# A nanobody against the helix and strand of a BON domain

The surface covered on this BON domain-containing protein from Actinoplanes rishiriensis consists of a helix, an adjacent strand and short stretches of loop. Small hydrophobic side chains line the helix, with polar and acidic groups among them, while the strand offers backbone hydrogen bonds. All structures and binding effects described here are computed, not measured.

Target sequence: MTPFTSGSPGEPDRGFAASPTPADVDLAVHAAHCLVEALAGDTYEIAVQAQNGVVVLEGVVASDRARTFAHRVVWAVPAVRDVSNRLVVA

Starting nanobody: QVQLVESGGGLVQAGGSLRLSCAVSGRITDSLLIGWFRQAPGKEREFVATIYWGNGRTLYADSVKGRFTISRDTAKNMVFLQMNSLKIEDTALYYCAVGYLEDGTVYIRRGGDDYWGQGTQVTVSS

Folding the sequences together gives this model.
């Protein structure tokens, strides 16, 4: 018998967050700053989210080099555990 | 949609203080992120500090923690960067920039002729 039993159906949270935590938001903001820093002089529209250390990038960049660089920059941000790069080149 | 104008730069001796201002105009919402960046001649642009317009939460680069303070005045639509204990390596052109935070998602955009403004020069002398 485990000390923590969650047998009731319909409990809203079972260790999986449905919305961003303050730490997730701070990570997204930090990653966004690093992108603004790294992509100086480029054209872009990027949405940045984070959940449980996974940073998701969506939007548009001007070149494949910029898309690849954005990935590397975000991967280097402290606390990032993975990067989901959904950027497209326009 | 939002316009930012930097001011307050100047020449200051090492160990001194200076306060930069960023005037914010246009469509101002609680979702704004206003940040300061800097670029020294021959160096890459560097993040300095950001403030969440809606709740005043702040984030700082490690190189300025304890010396710089970012703040906002929502009545005057101003963001300030108070720089204390200035060092020669703080010499740079300082820019403010805007992002948007909505429901945990940060939106950043730069296009065509959208440049960092002219910035405000801070020069720290020995």
């Amino acid at each position: 018998m485990t000390p923590f039993t969650s047998g009731s159906p319909g409990e809203p949270d079972r260790g999986f967050a449905a919305s961003p935590t303050p730490a997730d938001v701070d990570l997204a903001v930090h990653a966004a700053h690093c992108l603004v820093e790294a992509l100086a002089g480029d054209t872009y529209e990027i949405a940045v989210q984070a959940q449980n250390g996974v940073v998701v990038l969506e939007g548009v960049v001007a070149s494949d080099r910029a898309r690849t660089f954005a990935h590397r920059v975000v991967w280097a941000v402290p606390a990032v555990r993975d990067v989901s790069n959904r950027l497209v080149v326009a | 949609q939002v316009q930012l104008v930097e001011s307050g730069g100047g020449l200051v001796q090492a160990g001194g203080s200076l306060r930069l201002s960023c005037a914010v105009s246009g469509r101002i919402t609680d979702s704004l992120l206003i940040g300061w960046f800097r670029q020294a001649p021959g160096k890459e642009r560097e993040f300095v500090a950001t403030i969440y317009w809606g709740n005043g939460r702040t984030l700082y680069a490690d190189s300025v923690k304890g010396r710089f303070t970012i703040s906002r005045d929502t009545a005057k639509n101003m963001v300030f960067l108070q720089m204390n204990s200035l060092k020669i390596e703080d010499t740079a052109l300082y820019y403010c920039a805007v992002g948007y935070l909505e429901d945990g998602t940060v939106y950043i955009r730069r296009g065509g002729d959208d440049y960092w403004g002219q910035g405000t020069q801070v020069t720290v002398s020995s």

Numbering is sequential along each chain and follows no antibody scheme. The binder's CDR3 runs along the target strand, with V106 and I108 reaching toward the helix, which CDR1, CDR2 and the framework also contact. Each round modifies the running best, initially the starting nanobody.

## The near end of the helix and the CDR3 flanks

Round 1 sets L59->V with G104->Q against the running best, and predicted binding is inferior. The shorter valine loses contact with target V29, as does binder L33. Glutamine presses against target P20 and V25, where glycine only grazed the surface. Either lost packing or crowding could be responsible.

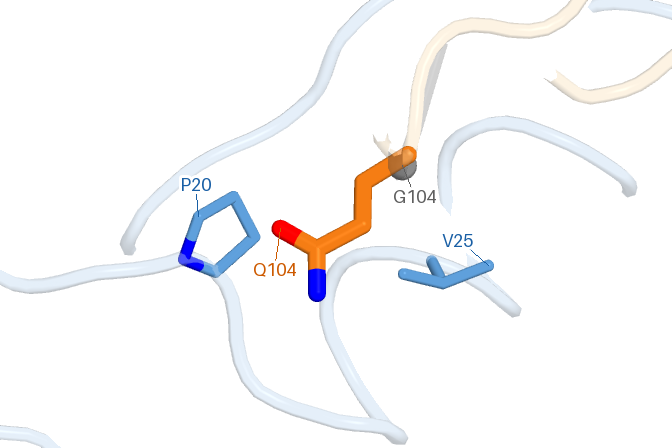
G104->Q beside target P20 and V25, with the old side chain gray, the new one orange and target residues blue. Throughout, dashed lines are the polar contacts of just the one model drawn; a bond that most other predictions lack is treated as absent in the text.

In round 2, D103->M with R109->N is predicted to be roughly affinity-neutral. Position 103 only brushes target P20 with either side chain. Asparagine gives up most of arginine's packing on target E45, suggesting that this contact is dispensable here, although binder F47 also gains contact with target E37.

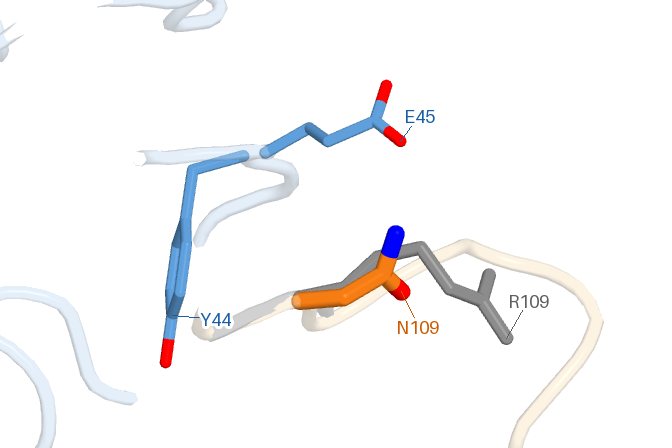
R109->N beside target Y44 and E45.

Round 3, Y52->D, makes the modelled interaction weaker. Tyrosine hydrogen-bonds to target D26 and rests on V29, whereas aspartate holds neither contact. Placing a negative charge near D26 is a plausible source of the penalty.

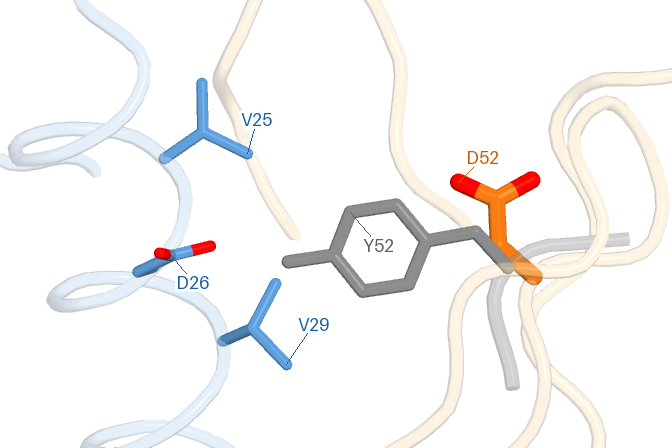
Y52->D with target V25, D26 and V29.

With L101->M and G111->V in round 4, predicted binding is practically indistinguishable from the running best. Methionine preserves leucine's hydrophobic contact with target V25, and valine, like glycine, only skims the region around target T43. Binder T105 loses its hydrogen bond to target Q49 without evident cost.

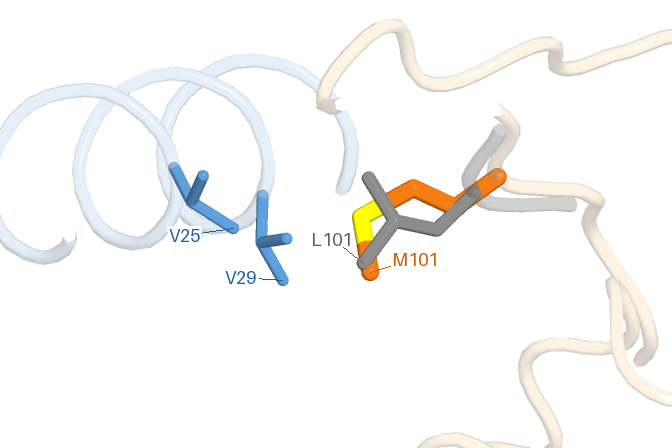
L101->M with target V25 and V29.

## CDR3 along the target strand

In round 5, G99->A with R110->E is predicted to be strongly affinity-enhancing, and the variant becomes the running best. Glutamate keeps arginine's packing and backbone pairing with target Y44 and adds another hydrogen bond to it. Position 99 makes no lasting target contact before or after, though alanine may stiffen the loop. The two contributions cannot be separated.

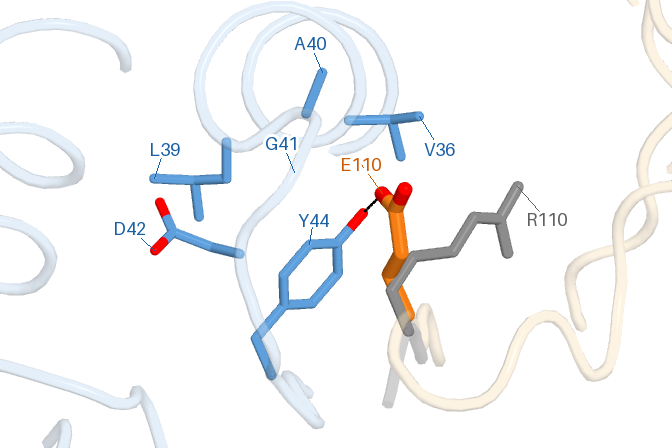
R110->E with target V36, A40, D42 and Y44 among the surrounding residues.

Round 6, V106->F with E110->Q, makes the predicted interaction far weaker, leaving no reliable bound arrangement. Valine fits against target A28, V29 and A32 while its backbone pairs with V48, so an aromatic ring may be too large. Glutamine also removes the charge beside target Y44.

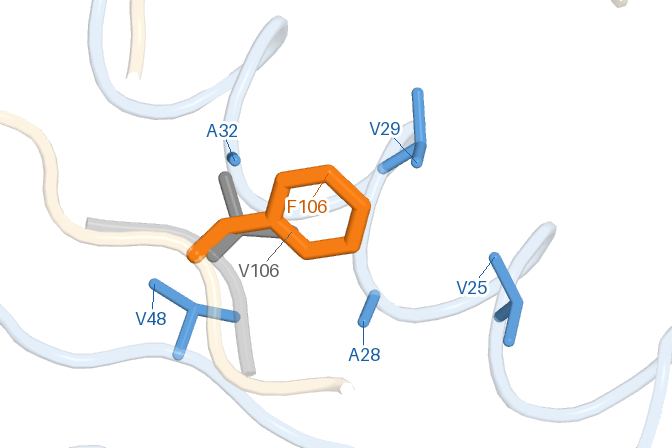
V106->F with target A28, V29, A32 and V48.

Round 7 tests R57->S with G104->T, and predicted binding is far inferior, again without a dependable pose. Serine cannot reproduce arginine's salt bridge to target D26. Threonine adds a branched side chain where glycine lies close to target V25, A28 and Q49.

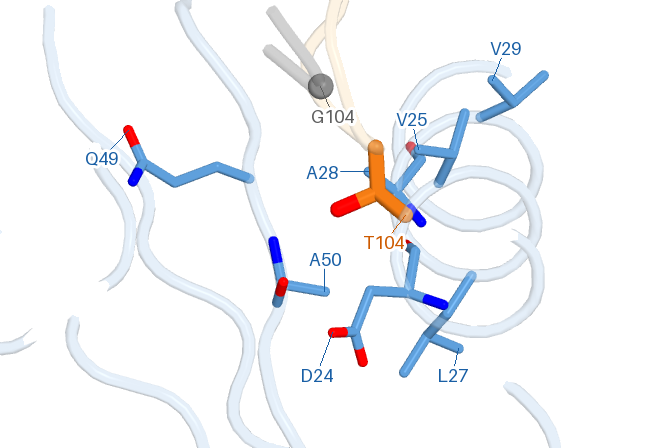
G104->T laid onto the earlier design's pose, near target V25, A28 and Q49.

In round 8, D103->G with I108->P is predicted to be sharply affinity-reducing, and the binder's placement becomes uncertain. D103 hardly meets the target, but I108 packs against target A32, L35, V36, Y44 and I46 and pairs with the I46 backbone. Proline lacks both that reach and a backbone NH, making it the likelier cause.

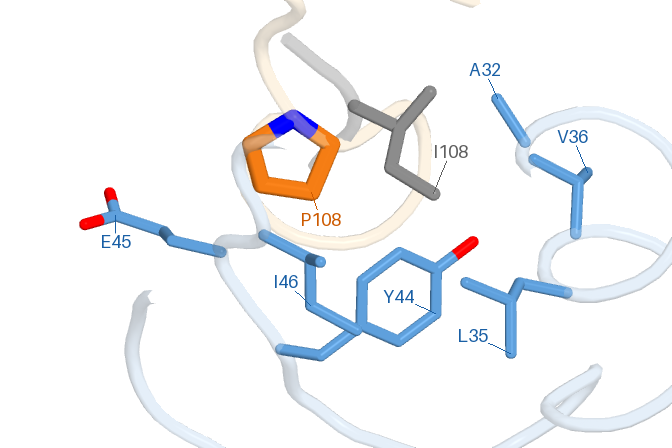
I108->P laid onto the earlier design's pose, among target A32, L35, V36, Y44 and I46.

## CDR2 over the helix

Round 9, Y52->Q with G112->N, makes the modelled interaction stronger, and both substitutions are carried forward. Glutamine surrenders tyrosine's hydrogen bond to target D26 and only grazes V25, while position 112 remains without steady contact. Binder T50 gains a hydrogen bond to target H33, and binder L59 reaches target H30, so CDR2 may settle more closely. Tyrosine is evidently dispensable, which points to aspartate's charge as the problem in round 3.

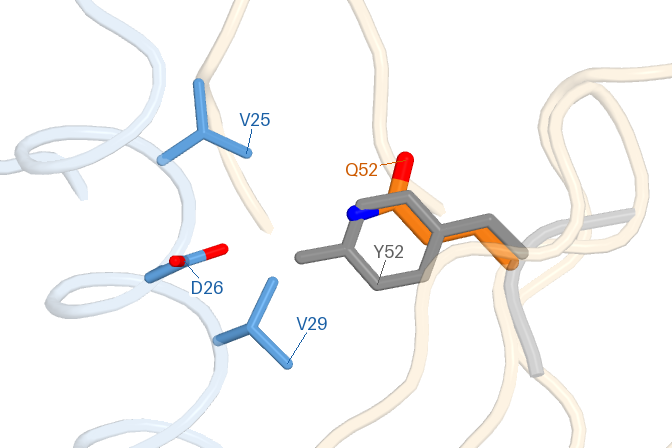
Y52->Q with target V25, D26 and V29.

For L59->P with D103->Y in round 10, predicted binding is far inferior. Proline abandons leucine's packing on target V29 and H30, while position 103 still only brushes target P20. The binder shifts, and its framework residues F37 and R45 lose their hold on target V36. Loss of the leucine is the more plausible trigger.

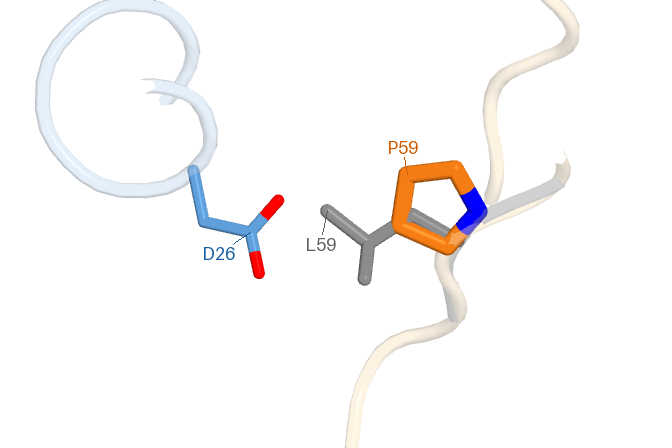
L59->P near target D26, with the old binder laid onto the new pose.

## The seam between helix and strand

In round 11, T105->V is predicted to be affinity-enhancing and joins the running best. Both side chains lie on target A47 and Q49, and threonine's initial hydrogen bond to Q49 is already absent. Exchanging its hydroxyl for a methyl preserves the shape and probably suits the nonpolar contact better.

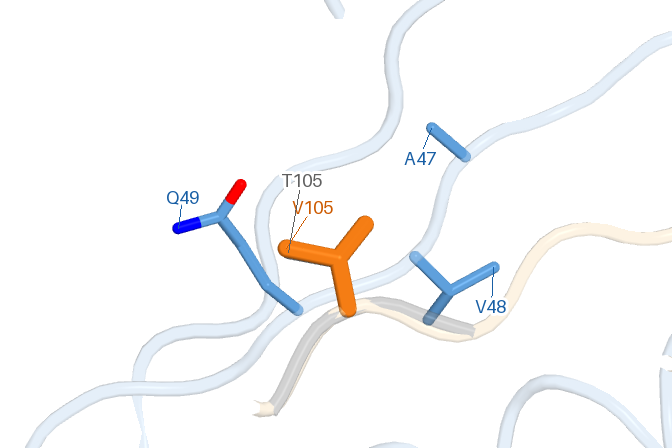
T105->V over target A47, V48 and Q49.

Round 12, G104->D with V106->T, makes the predicted interaction much weaker. Aspartate pushes a charge against target P20 and V25, where glycine had no side chain. Threonine retains backbone pairing with target V48 but loses A28 and brings a hydroxyl to V29 and A32. Both substitutions put polar groups on a nonpolar surface.

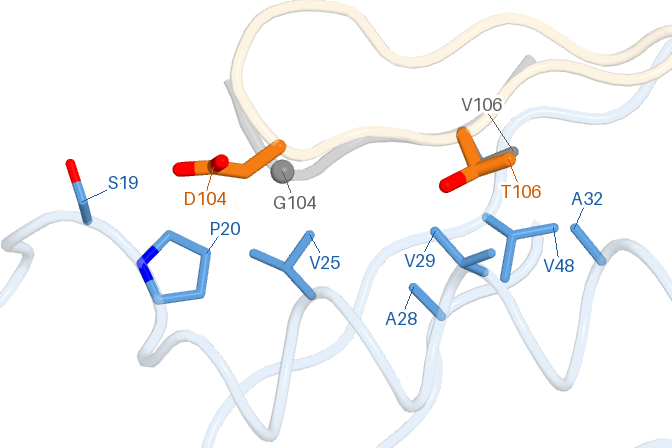
V106->T and G104->D with target P20, V25, A28, V29, A32 and V48.

Round 13 compares V106->L plus E110->Y with the running best, and modelled binding is far inferior. Leucine keeps the backbone pairing but loses valine's contact with target A28, hinting that shape matters as well as hydrophobicity. Tyrosine reaches target G41 but forfeits glutamate's additional hydrogen bond to Y44.

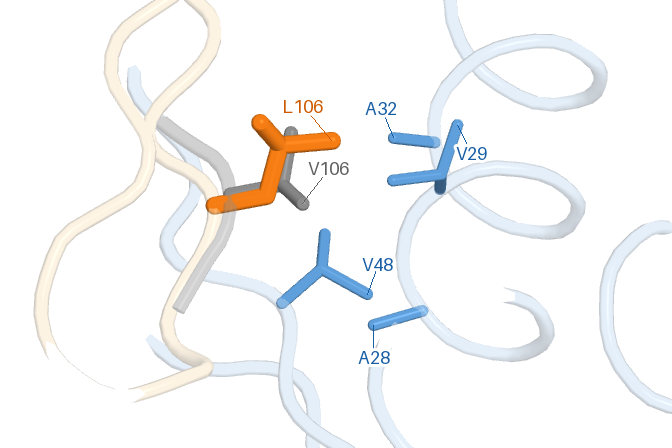
V106->L with target A28, V29, A32 and V48.

In round 14, V105->I with R109->N is predicted to be strongly affinity-reducing. Isoleucine covers the same target residues as valine, A47 and Q49. Asparagine keeps contact with target E45 and bonds to the Y44 backbone, while binder E110 trades its additional Y44 bond for one to that backbone. Since R109->N was tolerated in round 2, isoleucine is suspect, but the background differs and the contacts do not settle the cause.

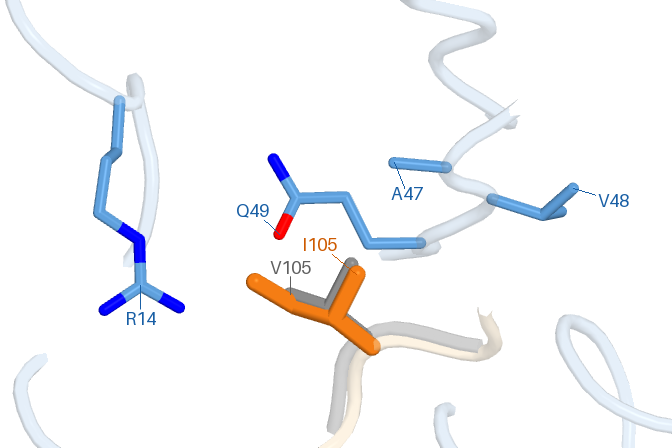
V105->I with target R14, A47, V48 and Q49.

## CDR1 and CDR3 across the helix face

Round 15, L33->F with E110->F, makes the computed interaction far weaker. At position 33, phenylalanine turns leucine's light touch on target V29 into firm packing, but the binder shifts and its L59 loses that same partner. Phenylalanine at 110 keeps the backbone pairing with target Y44 but cannot supply glutamate's additional hydrogen bond.

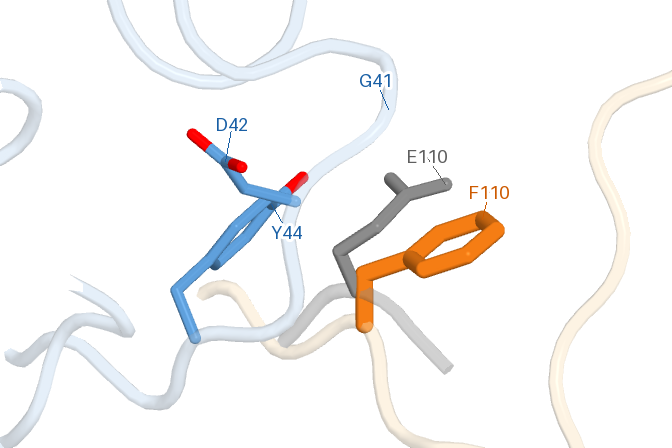
E110->F with target G41, D42 and Y44.

With V106->L and Y107->D in round 16, predicted binding is far inferior. Leucine again misses target A28, and aspartate largely loses the cover that tyrosine gives target A47. Binder F37, R45 and T50 also lose contacts, suggesting that the disturbance spreads beyond CDR3.

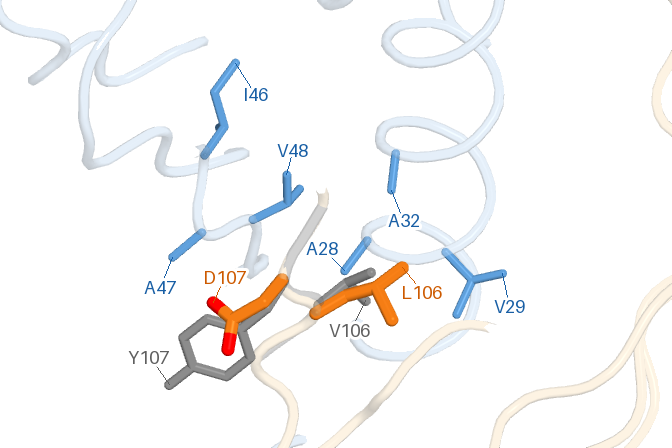
V106->L and Y107->D with target A28, V29, A32, I46, A47 and V48.

In round 17, G104->V alone is predicted to be sharply affinity-reducing. Valine packs on target P20 but loses glycine's light contacts with V25, A28, V48 and Q49. With polar, charged and hydrophobic replacements all appearing in weaker variants, this position probably needs glycine's small size or backbone freedom.

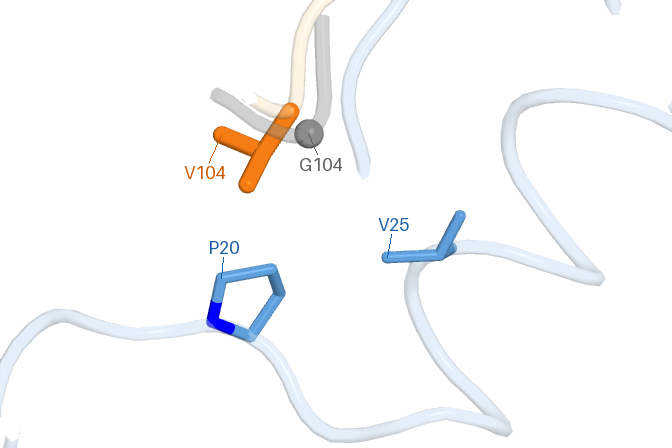
G104->V beside target P20 and V25.

Round 18, L33->Q, makes the predicted interaction much weaker. Leucine only grazes target V29 and H33, and glutamine keeps no steady contact. The binder shifts, its F37 and R45 losing their packing on target V36, E37 and A40, despite a new salt bridge from R45 to E37. Such slight direct contact hardly explains the loss; leucine may support neighboring loops.

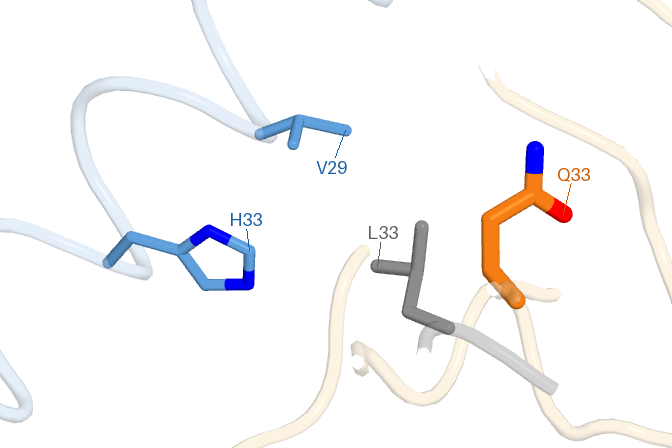
L33->Q with target V29 and H33.

## The whole interface

The best design overall comes from round 11 and carries Y52->Q, G99->A, T105->V, R110->E and G112->N. It has a confidently modelled interface and is predicted to bind far better than the starting nanobody.

Final nanobody: QVQLVESGGGLVQAGGSLRLSCAVSGRITDSLLIGWFRQAPGKEREFVATIQWGNGRTLYADSVKGRFTISRDTAKNMVFLQMNSLKIEDTALYYCAVAYLEDGVVYIREGNDDYWGQGTQVTVSS

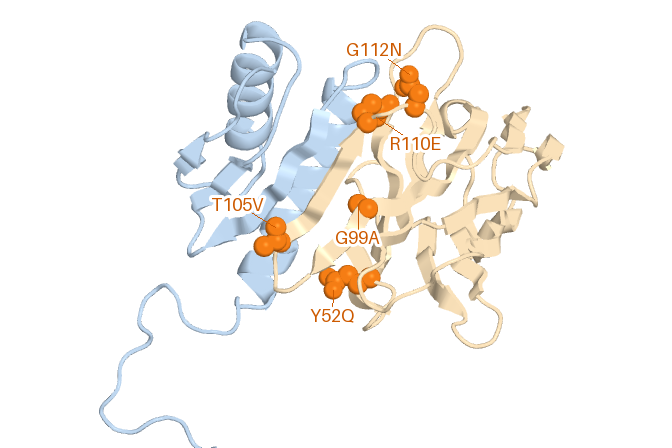
The final complex, with the target pale blue, the binder pale orange and side chains that differ from the start as orange spheres.

The predictions favor a CDR3 that pairs with the target backbone at Y44, I46 and V48 while fitting closely against the helix. On the binder, that means glycine at 104, valine at 105 and 106, aromatic cover at 107, a branched hydrophobe at 108 and glutamate at 110. Of these, only positions 104 and 105 are tested in isolation.

Along the helix, the favored design places binder R57 against target D26, L59 on V29 and H30, and L101 on V25, and keeps leucine at 33 and neutral glutamine at 52. Binder F37, R45, F47, T50 and W116, never varied, cover the stretch from target H33 to A40.

The predictions argue against any side chain tried at 104, bulkier or polar residues at 106, proline at 59 or 108, aspartate at 52, glutamine at 33 and aromatics at 110. Positions 101, 103 and 111 appear more tolerant.